# Mutating a minibinder against a Ca-activated chloride channel family protein

The target is a Ca-activated chloride channel family protein from Pseudooceanicola nitratireducens. Its site spans helices, strands and loops, mixing nonpolar side chains with acidic ones and exposed backbone.

Target sequence: MFATKALPARLVTAFVAGLSLPAHALAAGCATDAMLVFDGSGSMIEYGFDYRQVTRIKEARQAVATALPQVEDFRRIGLLIYGPNTGDSCAGLDLRFAPRPQAAQPIISAVNDLNPGGLTPLAASVDVAAQALDHRREPGIIVVVTDGNETCGGLPCATADRLAAEARDLTIHVIGFRAIVDFWTWDNPEQEAHTGKGSVARCLADRTGGLYVSADTVDTLIEALQVTLGCPLYGDTTSPATRRRG

Starting binder, 69 residues: NRERWLRRQLRLVEIFIALLEAKLEETRRKYAAGEGSAEEFRKAEREYLAKINEMRQQQRYLERQIAAL

Backbone model:
């Protein structure tokens, strides 16, 4: 009985033709709303650690343009961009839109049109994204694409703990794109308590059961976006209706 | 919930590894069929193998955390 509620993808009913695919339940969680939290901070205009001839933002735009059309039919996707602003470098929180169907083109346009600037209010951005998902009442997914860590005094680990406790079912994925983590994290109070390697932003994934991945190429960023925003049906080419759920 | 979250992370890592392995195999097949230069192939192969190895390290870490529960 509650399994049908645990599949709030009554979207299954919105795919009634594909719901003769009720085994679109192998797409359980595929209909969960998602927020993309996209790094628009000033470091995105830089060439990065490995001295590539292309800026981070140029490659990230390429990956978004490729990946989003491939996943938009699975779920509603919203967009928050952080970084750019005309005032305080930490005031750049731009909730562009809440989860919507057919989100690929609006996301691509917004990411193509942004002018990188400002810093990284990561914890605050995730908190706003969670609110946009109605996280206390609805299942939700957040996918963070970032080239760095929190630089605005936020506490990603504490934020992850609070959101995990508050949420009905929230999963936060973190994709570090060409990230220079160690330089930016030495001023974060949570970094001294964090004994693992890598970004304190990893707490967001670890404390919500999401994927943490470092994506150093456009192809790997595309693939990470496909796994996190898509329906992770590796190798499955048959209709979900014909495959028995385990 | 720590066990549930670790197991979800492990499934996601395993899915990502499987995708990377499929992309590596596609890259090898295309080169064997004459597509692209040897230089482009070696670069792509190295990049996929390196990422697969990194993710397998993450997989082993998660497996150890689960075993310690």
């Amino acid at each position: 009985m509650f399994a049908t509620k645990a599949l709030p993808a009554r979207l299954v009913t919105a795919f009634v033709a594909g719901l003769s695919l009720p085994a679109h339940a192998l797409a359980a969680g595929c209909a969960t709303d998602a927020m993309l939290v996209f790094d628009g901070s000033g470091s995105m205009i830089e060439y990065g650690f490995d001295y590539r001839q292309v800026t981070r933002i140029k490659e990230a735009r390429q990956a978004v343009a490729t990946a989003l059309p491939q996943v938009e039919d699975f779920r509603r996707i919203g967009l928050l961009i952080y970084g750019p602003n005309t005032g305080d470098s930490c005031a750049g929180l731009d909730l562009r839109f809440a989860p919507r169907p057919q989100a690929a083109q609006p996301i691509i346009s917004a990411v193509n049109d942004l002018n990188p600037g400002g810093l990284t209010p990561l914890a605050a951005s995730v908190d706003v994204a969670a609110q946009a998902l109605d996280h206390r009442r609805e299942p939700g997914i957040i996918v963070v694409v970032t080239d760095g860590n929190e630089t605005c005094g936020g506490l990603p680990c504490a934020t992850a703990d609070r959101l995990a406790a508050e949420a009905r079912d929230l999963t936060i994925h973190v994709i570090g794109f060409r990230a220079i983590v160690d330089f930016w994290t030495w001023d974060n109070p949570e970094q001294e308590a964090h004994t693992g390697k890598g970004s304190v932003a990893r707490c967001l994934a670890d404390r919500t059961g999401g994927l943490y991945v470092s994506a150093d190429t456009v192809d790997t960023l595309i693939e990470a976006l496909q796994v996190t925003l898509g329906c992770p049906l590796y190798g499955d080419t048959t209709s979900p209706a014909t495959r028995r759920r385990g | 919930n720590r066990e549930r979250w670790l197991r979800r992370q492990l499934r996601l890592v395993e899915i990502f590894i499987a995708l990377l392995e499929a992309k590596l195999e596609e890259t090898r097949r295309k080169y064997a069929a004459g597509e692209g230069s040897a230089e482009e192939f070696r670069k792509a192969e190295r990049e996929y193998l390196a990422k697969i190895n990194e993710m397998r390290q993450q997989q082993r870490y998660l497996e150890r955390q689960i075993a310690a529960l």

The binder's first helix sets W5, R8 and Q9 by the target's D206–G210 stretch, followed by L12, I15, F16 and L19 along the interface. Its second helix brings Y48 to target E223 and K51 to target S214. All structures and binding changes here are computed by a predictive model rather than measured. Each variant mutates the incumbent, the best binder so far, and is compared with it.

## R11N/Q58D

What does R11N/Q58D, with a mutation in each helix, do?

It is predicted to bind more tightly and becomes the incumbent. R11 has no lasting contact, whereas N11 hydrogen-bonds to target R243. Position 58 trades a hydrogen bond to the target's Y212 backbone for a salt bridge with K197. Either mutation could supply the gain.

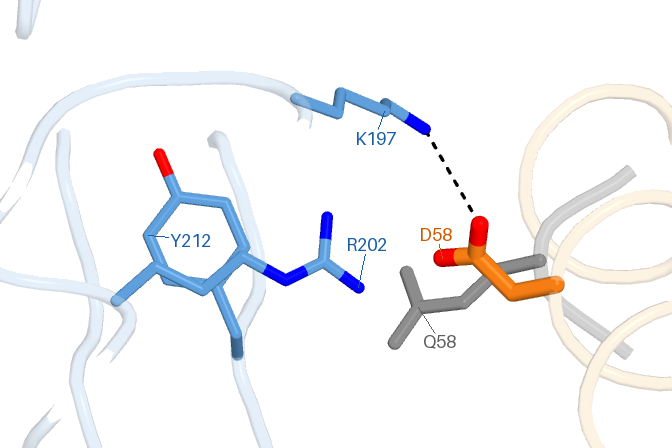
Q58D, with the old side chain gray, the new one orange, and target K197, R202 and Y212 blue. Each close-up shows one of several predicted models, with close polar atoms joined by dashes; a bond that most other predictions lack is treated as absent in the text.

## I15L/E47D

Does the conservative pair I15L/E47D matter?

Predicted binding is about the same, so the incumbent stays. L15 keeps the contact I15 has with target P232 but loses V227 and R243. In the second helix, either acid at position 47 rests against target T217.

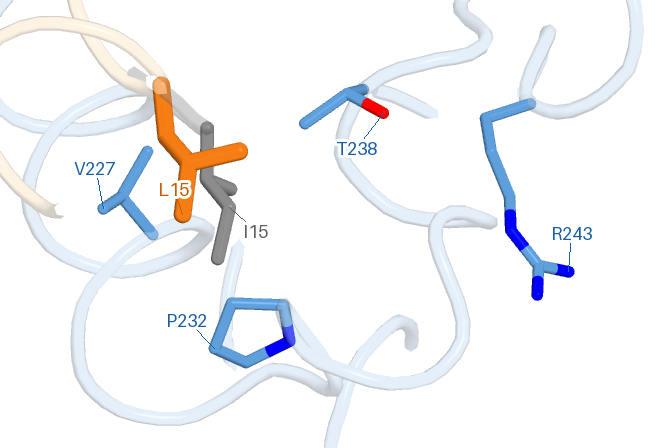
I15L beside target V227, P232 and R243.

## A22E/M55D

What happens when A22E/M55D adds two acids?

The predicted effect is strongly negative. In the incumbent, A22 has no regular partner and M55 only grazes target L211 and V213. The variant cannot be placed reliably, so a penalty for putting charge near those nonpolar residues is only a guess.

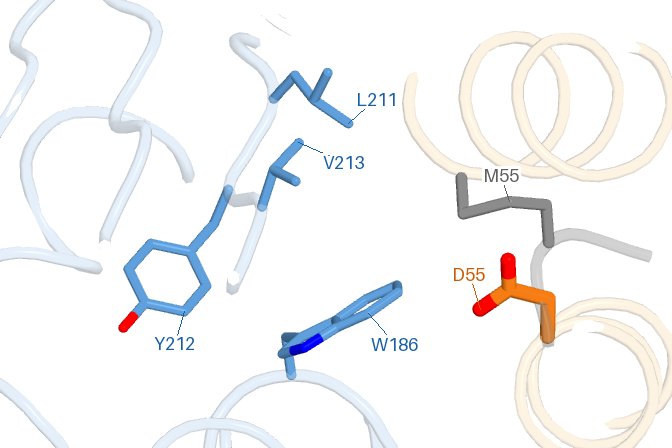
M55D near target L211, Y212 and V213.

## R8L/D58E

How does R8L/D58E fare?

It is predicted to bind far more weakly, with no dependable bound arrangement. R8 forms a salt bridge with target D169 and hydrogen bonds to T171 and the T208 backbone, none of which a leucine side chain can make. That seems the likelier cause, though lengthening D58 may also disturb its pairing with target K197.

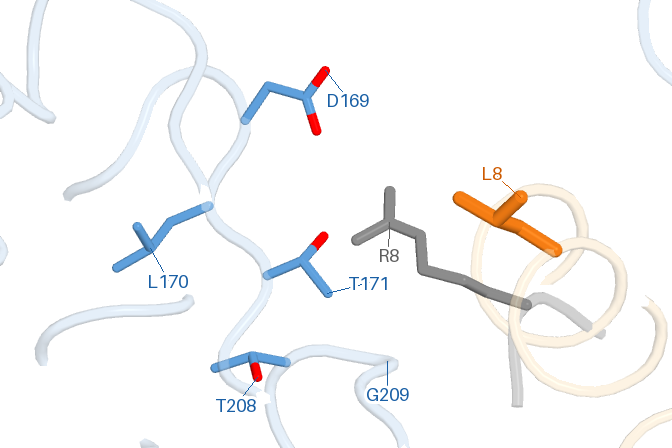
R8L among target D169, T171, T208 and G209.

## W5R

What follows when W5R exchanges an aromatic ring for a charge?

The predicted effect is positive, and R5 is carried forward. Early in the first helix, it lies against target R207, T208 and G209 as tryptophan does, giving up A164. A flexible polar side chain may suit this helix end and loop better. Elsewhere, binder E54 no longer sits close to the like-charged target D216.

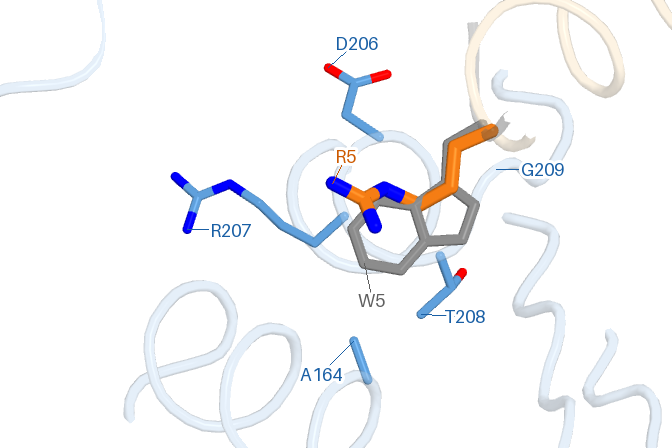
W5R with target A164 and D206 through G209.

## L12F/I15Y

Do the two new rings of L12F/I15Y make a difference?

Modelled binding hardly changes, and neither is kept. F12 retains target H173 and L211 but loses G210, while Y15 meets V227, P232 and L233 just as I15 does. The added bulk finds no new partners, and binder E54 again approaches target D216.

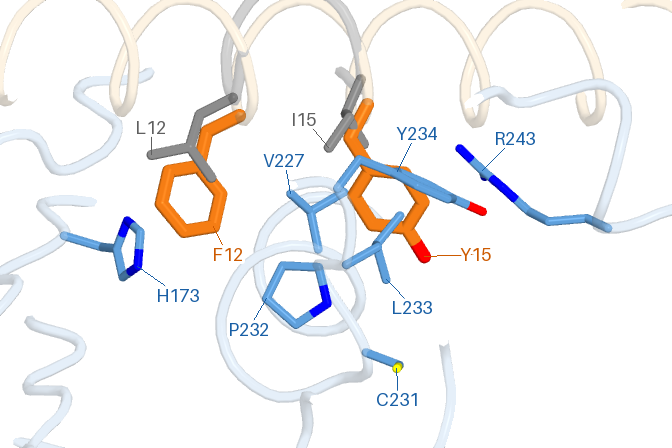
L12F/I15Y near target H173, V227, P232 and L233.

## V13L/F16S

What comes of V13L/F16S, midway along the first helix?

Much weaker binding is predicted, and the binder's placement becomes uncertain. F16 sits against target V213, E223, A224 and V227, whereas V13 merely brushes L211. Small, polar serine probably leaves that patch uncovered, although L13 may contribute to the loss.

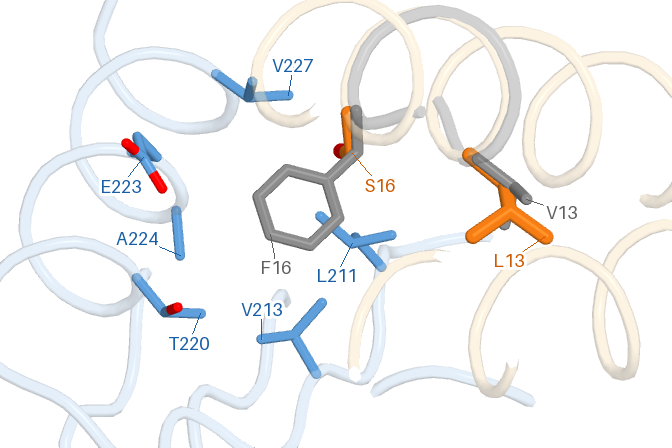
V13L/F16S laid onto the earlier design's pose, with target L211, V213, E223, A224 and V227.

## K23Y/K51R

What if K23Y/K51R replaces two lysines?

The variant is predicted to bind much more weakly. Y23 still meets target E223, and R51 keeps the hydrogen bond to the S214 backbone while exchanging T220 contact for a salt bridge with D216. These local changes explain little. Losses elsewhere may matter more: binder R4's salt bridge with target D169, and binder Y48's packing against E223.

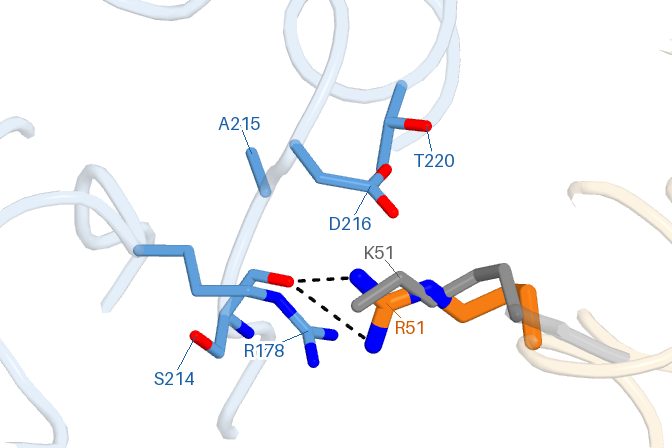
K51R beside target S214, D216 and T220.

## Q9N/F16Y

How much do the small chemical changes of Q9N/F16Y count?

Their predicted effect is large and negative. Q9 hydrogen-bonds to target D206 and the G210 backbone; the shorter N9 loses both, though its backbone bonds to that of G209. Y16 keeps target V213 and V227 but loses E223 and A224, and binder I15 leaves V227. Reduced reach, a poorly accommodated hydroxyl, or both could be responsible.

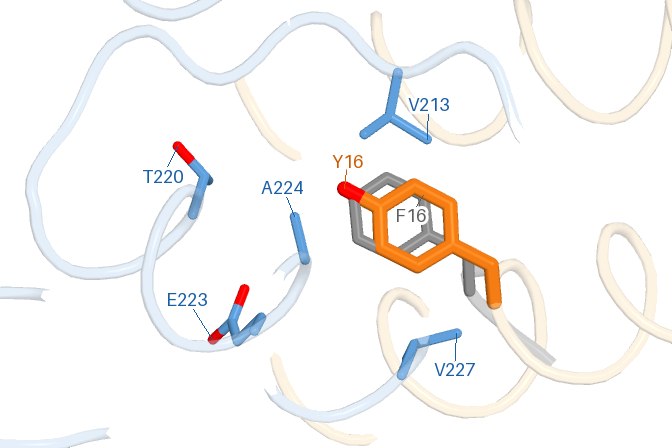
F16Y with target V213, E223, A224 and V227.

## E39Q/E54S

What does E39Q/E54S do by removing two acids from the second helix?

It is predicted to bind more weakly. Position 39 has no stable target contact in either form, and S54 lacks the faint contacts E54 makes with target K197 and S214. Such small differences do not clearly explain the result.

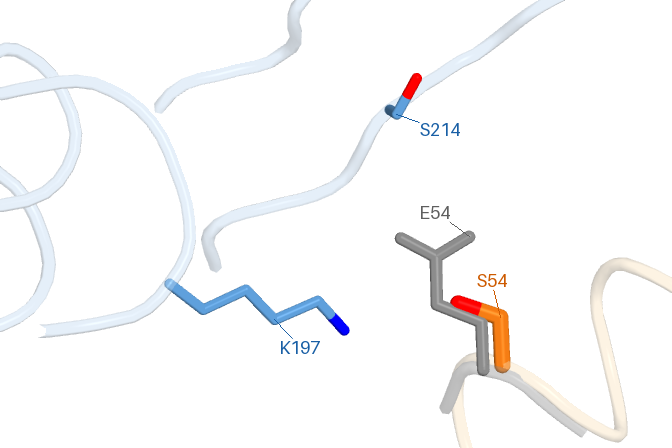
E54S near target K197 and S214.

## L12Y/I15A

What happens when L12Y/I15A enlarges one side chain and shrinks another?

Tighter binding is predicted, making this the incumbent. Y12 keeps target H173 and L211, leaves G210, and reaches P232 and L233. A15 retains only P232, giving up V227 and L233. Alanine may make room for tyrosine a helical turn away, but neither is tested alone. Binder R8, Q9 and L19 also gain contacts with target T171, G209 and V227, respectively.

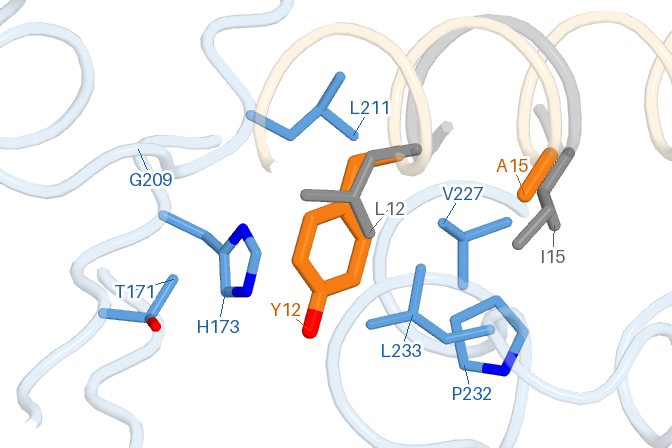
L12Y/I15A among target H173, L211, V227, P232 and L233.

## A22F

Does the extra bulk of A22F change anything?

The predicted effect is roughly neutral, so A22 stays. The binder shifts, but neither alanine nor phenylalanine consistently reaches the target from this first-helix position.

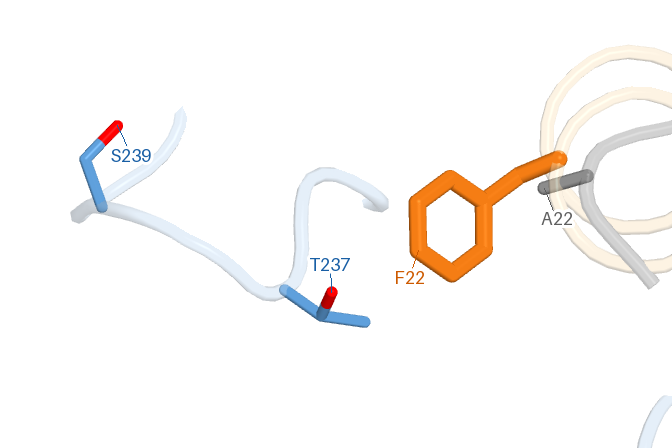
A22F with target T237 and S239.

## F16M

How does the flexible side chain introduced by F16M compare?

It is predicted to bind about as well, and the incumbent stands. M16 holds target E223, A224 and V227 but loses L211 and V213, while binder A15 slips off P232. This suggests that nonpolar bulk matters more here than aromaticity.

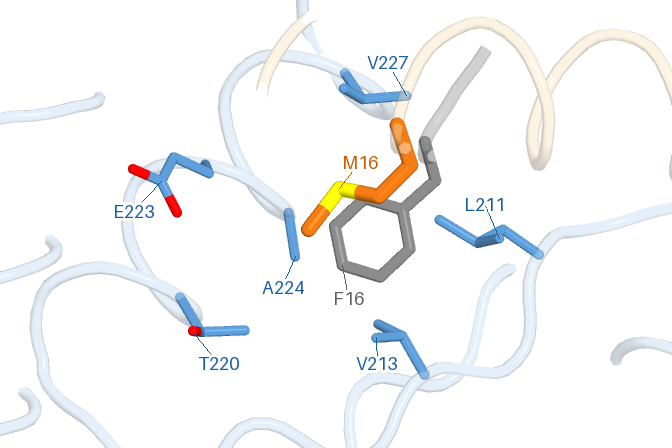
F16M beside target L211, V213, E223, A224 and V227.

## F16W/E47W

What do the two tryptophans of F16W/E47W bring?

Far weaker binding is predicted. W16 has the same partners as F16, and W47 goes beyond glutamate's light touch on target T217 to meet D216 and T220, hydrogen-bonding to D216. The binder moves, however, and despite new polar contacts from R8 and K23, its Y48 loses the hydrogen bond to target E223 and A15 leaves P232. Either large ring might force that move.

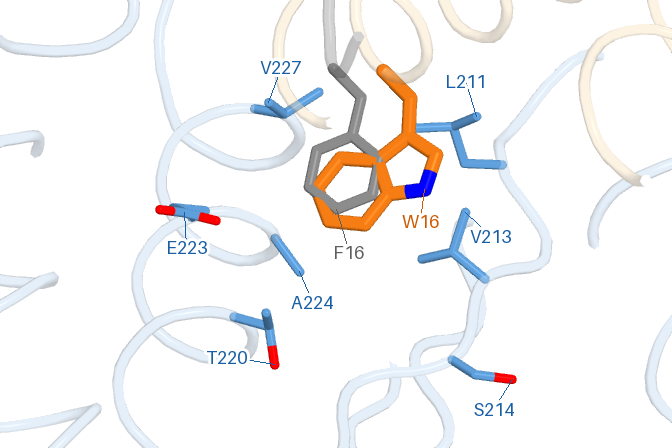
F16W among target L211, V213, E223, A224 and V227.

## E54R

What is the effect of reversing a charge with E54R?

The predicted effect is negative. E54 only skims target S214, and R54 finds no lasting partner. The binder repositions: Y48 loses target E223, which L20 now touches, and K51 leaves the S214 backbone to pair with E223. The cost may lie in this indirect rearrangement.

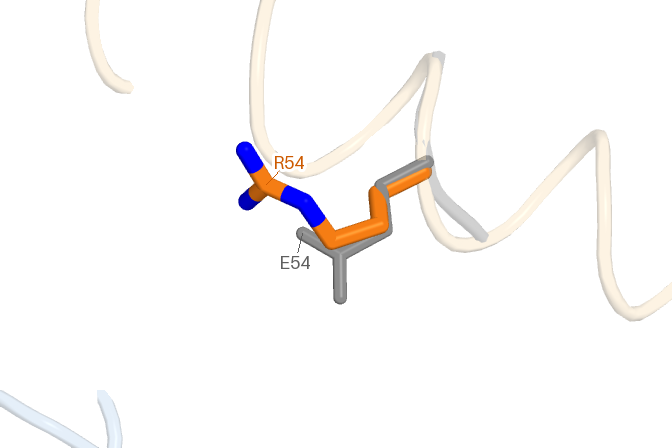
E54R, with the old binder laid onto the new pose and no target residue close enough to draw.

## L19P/L20N

How does the first helix take L19P/L20N?

The variant is predicted to bind more weakly. P19 loses leucine's contacts with target E223 and V227, and proline may distort the helix. N20 hydrogen-bonds to E223, which L20 hardly reaches. In the shifted complex, binder K23 and K51 form salt bridges with E223 while Y48 lets go of it.

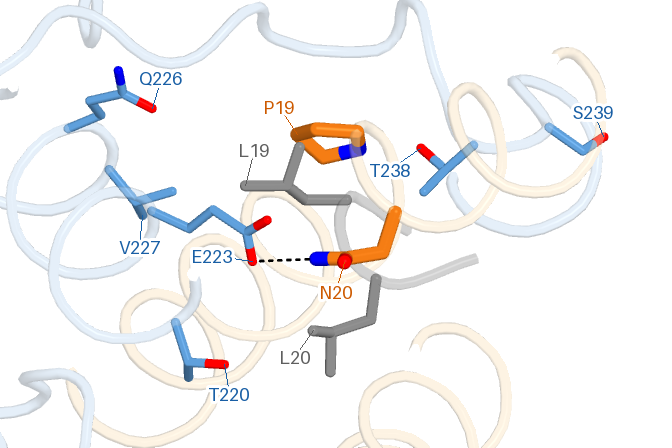
L19P/L20N near target T220, E223, Q226 and V227.

## L20Y

And what does L20Y do alone?

Its predicted effect is strongly negative. Y20 turns a marginal contact with target E223 into packing and a hydrogen bond, but the binder moves. Despite gains at target L211 and a salt bridge from binder K51 to E223, Y48 loses its hydrogen bond to E223, F16 loses contact with it, and Y12 leaves P232. The new bond seems to come at the expense of a better arrangement.

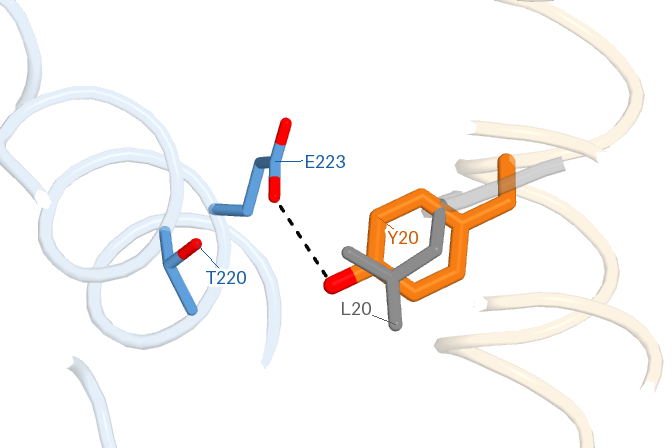
L20Y beside target T220 and E223.

## L19V/E47D

Does shortening two side chains with L19V/E47D matter?

Predicted binding is essentially unchanged, and the incumbent remains. V19 preserves leucine's contacts with target E223 and V227, while D47 settles against T217, which E47 only grazes.

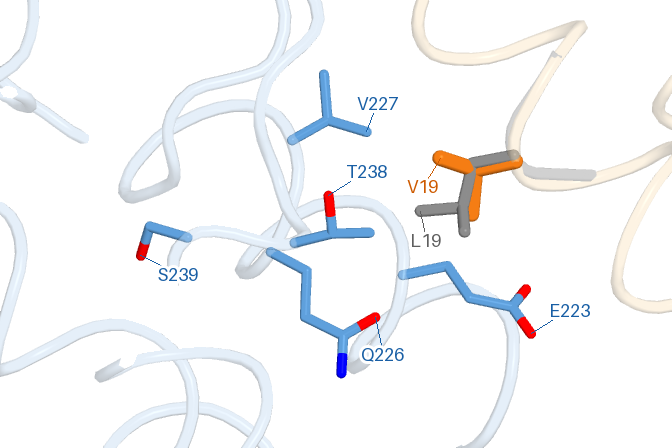
L19V with target E223, Q226 and V227.

## W5R/R11N/L12Y/I15A/Q58D

The best design overall carries these five mutations and is predicted to bind far more tightly than the start, with a confidently modelled interface.

Final sequence: NRERRLRRQLNYVEAFIALLEAKLEETRRKYAAGEGSAEEFRKAEREYLAKINEMRQDQRYLERQIAAL

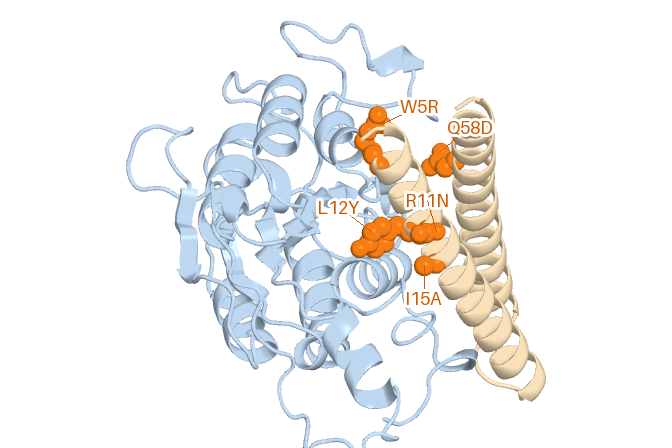
The final complex, with the target pale blue, the binder pale orange and side chains that differ from the start as orange spheres.

What does this target want from a binder?

The predictions favor a first helix with a polar start and a nonpolar middle. Binder R5, R8 and Q9 offer long, hydrogen-bonding side chains to target D169, T171 and the D206–G210 stretch. Binder Y12, paired with a small A15, covers target H173, L211, P232 and L233. Position 16 suits phenylalanine or methionine against target A224 and V227, and position 19 accepts leucine or valine. On the second helix, Y48 hydrogen-bonds to target E223 and K51 to the S214 backbone. N11 and D58 are favored as a pair, although their contacts do not persist in the final model.

The predictions disfavor variants that shorten R8 or Q9, put serine, tyrosine or tryptophan at 16, or introduce P19 or D55, though each of these comes with a second mutation. K23Y/K51R and both variants replacing E54 also fare poorly. New hydrogen bonds or salt bridges are not enough in themselves: every variant that disrupts binder Y48's contact with target E223 is predicted to bind more weakly, whatever it gains nearby.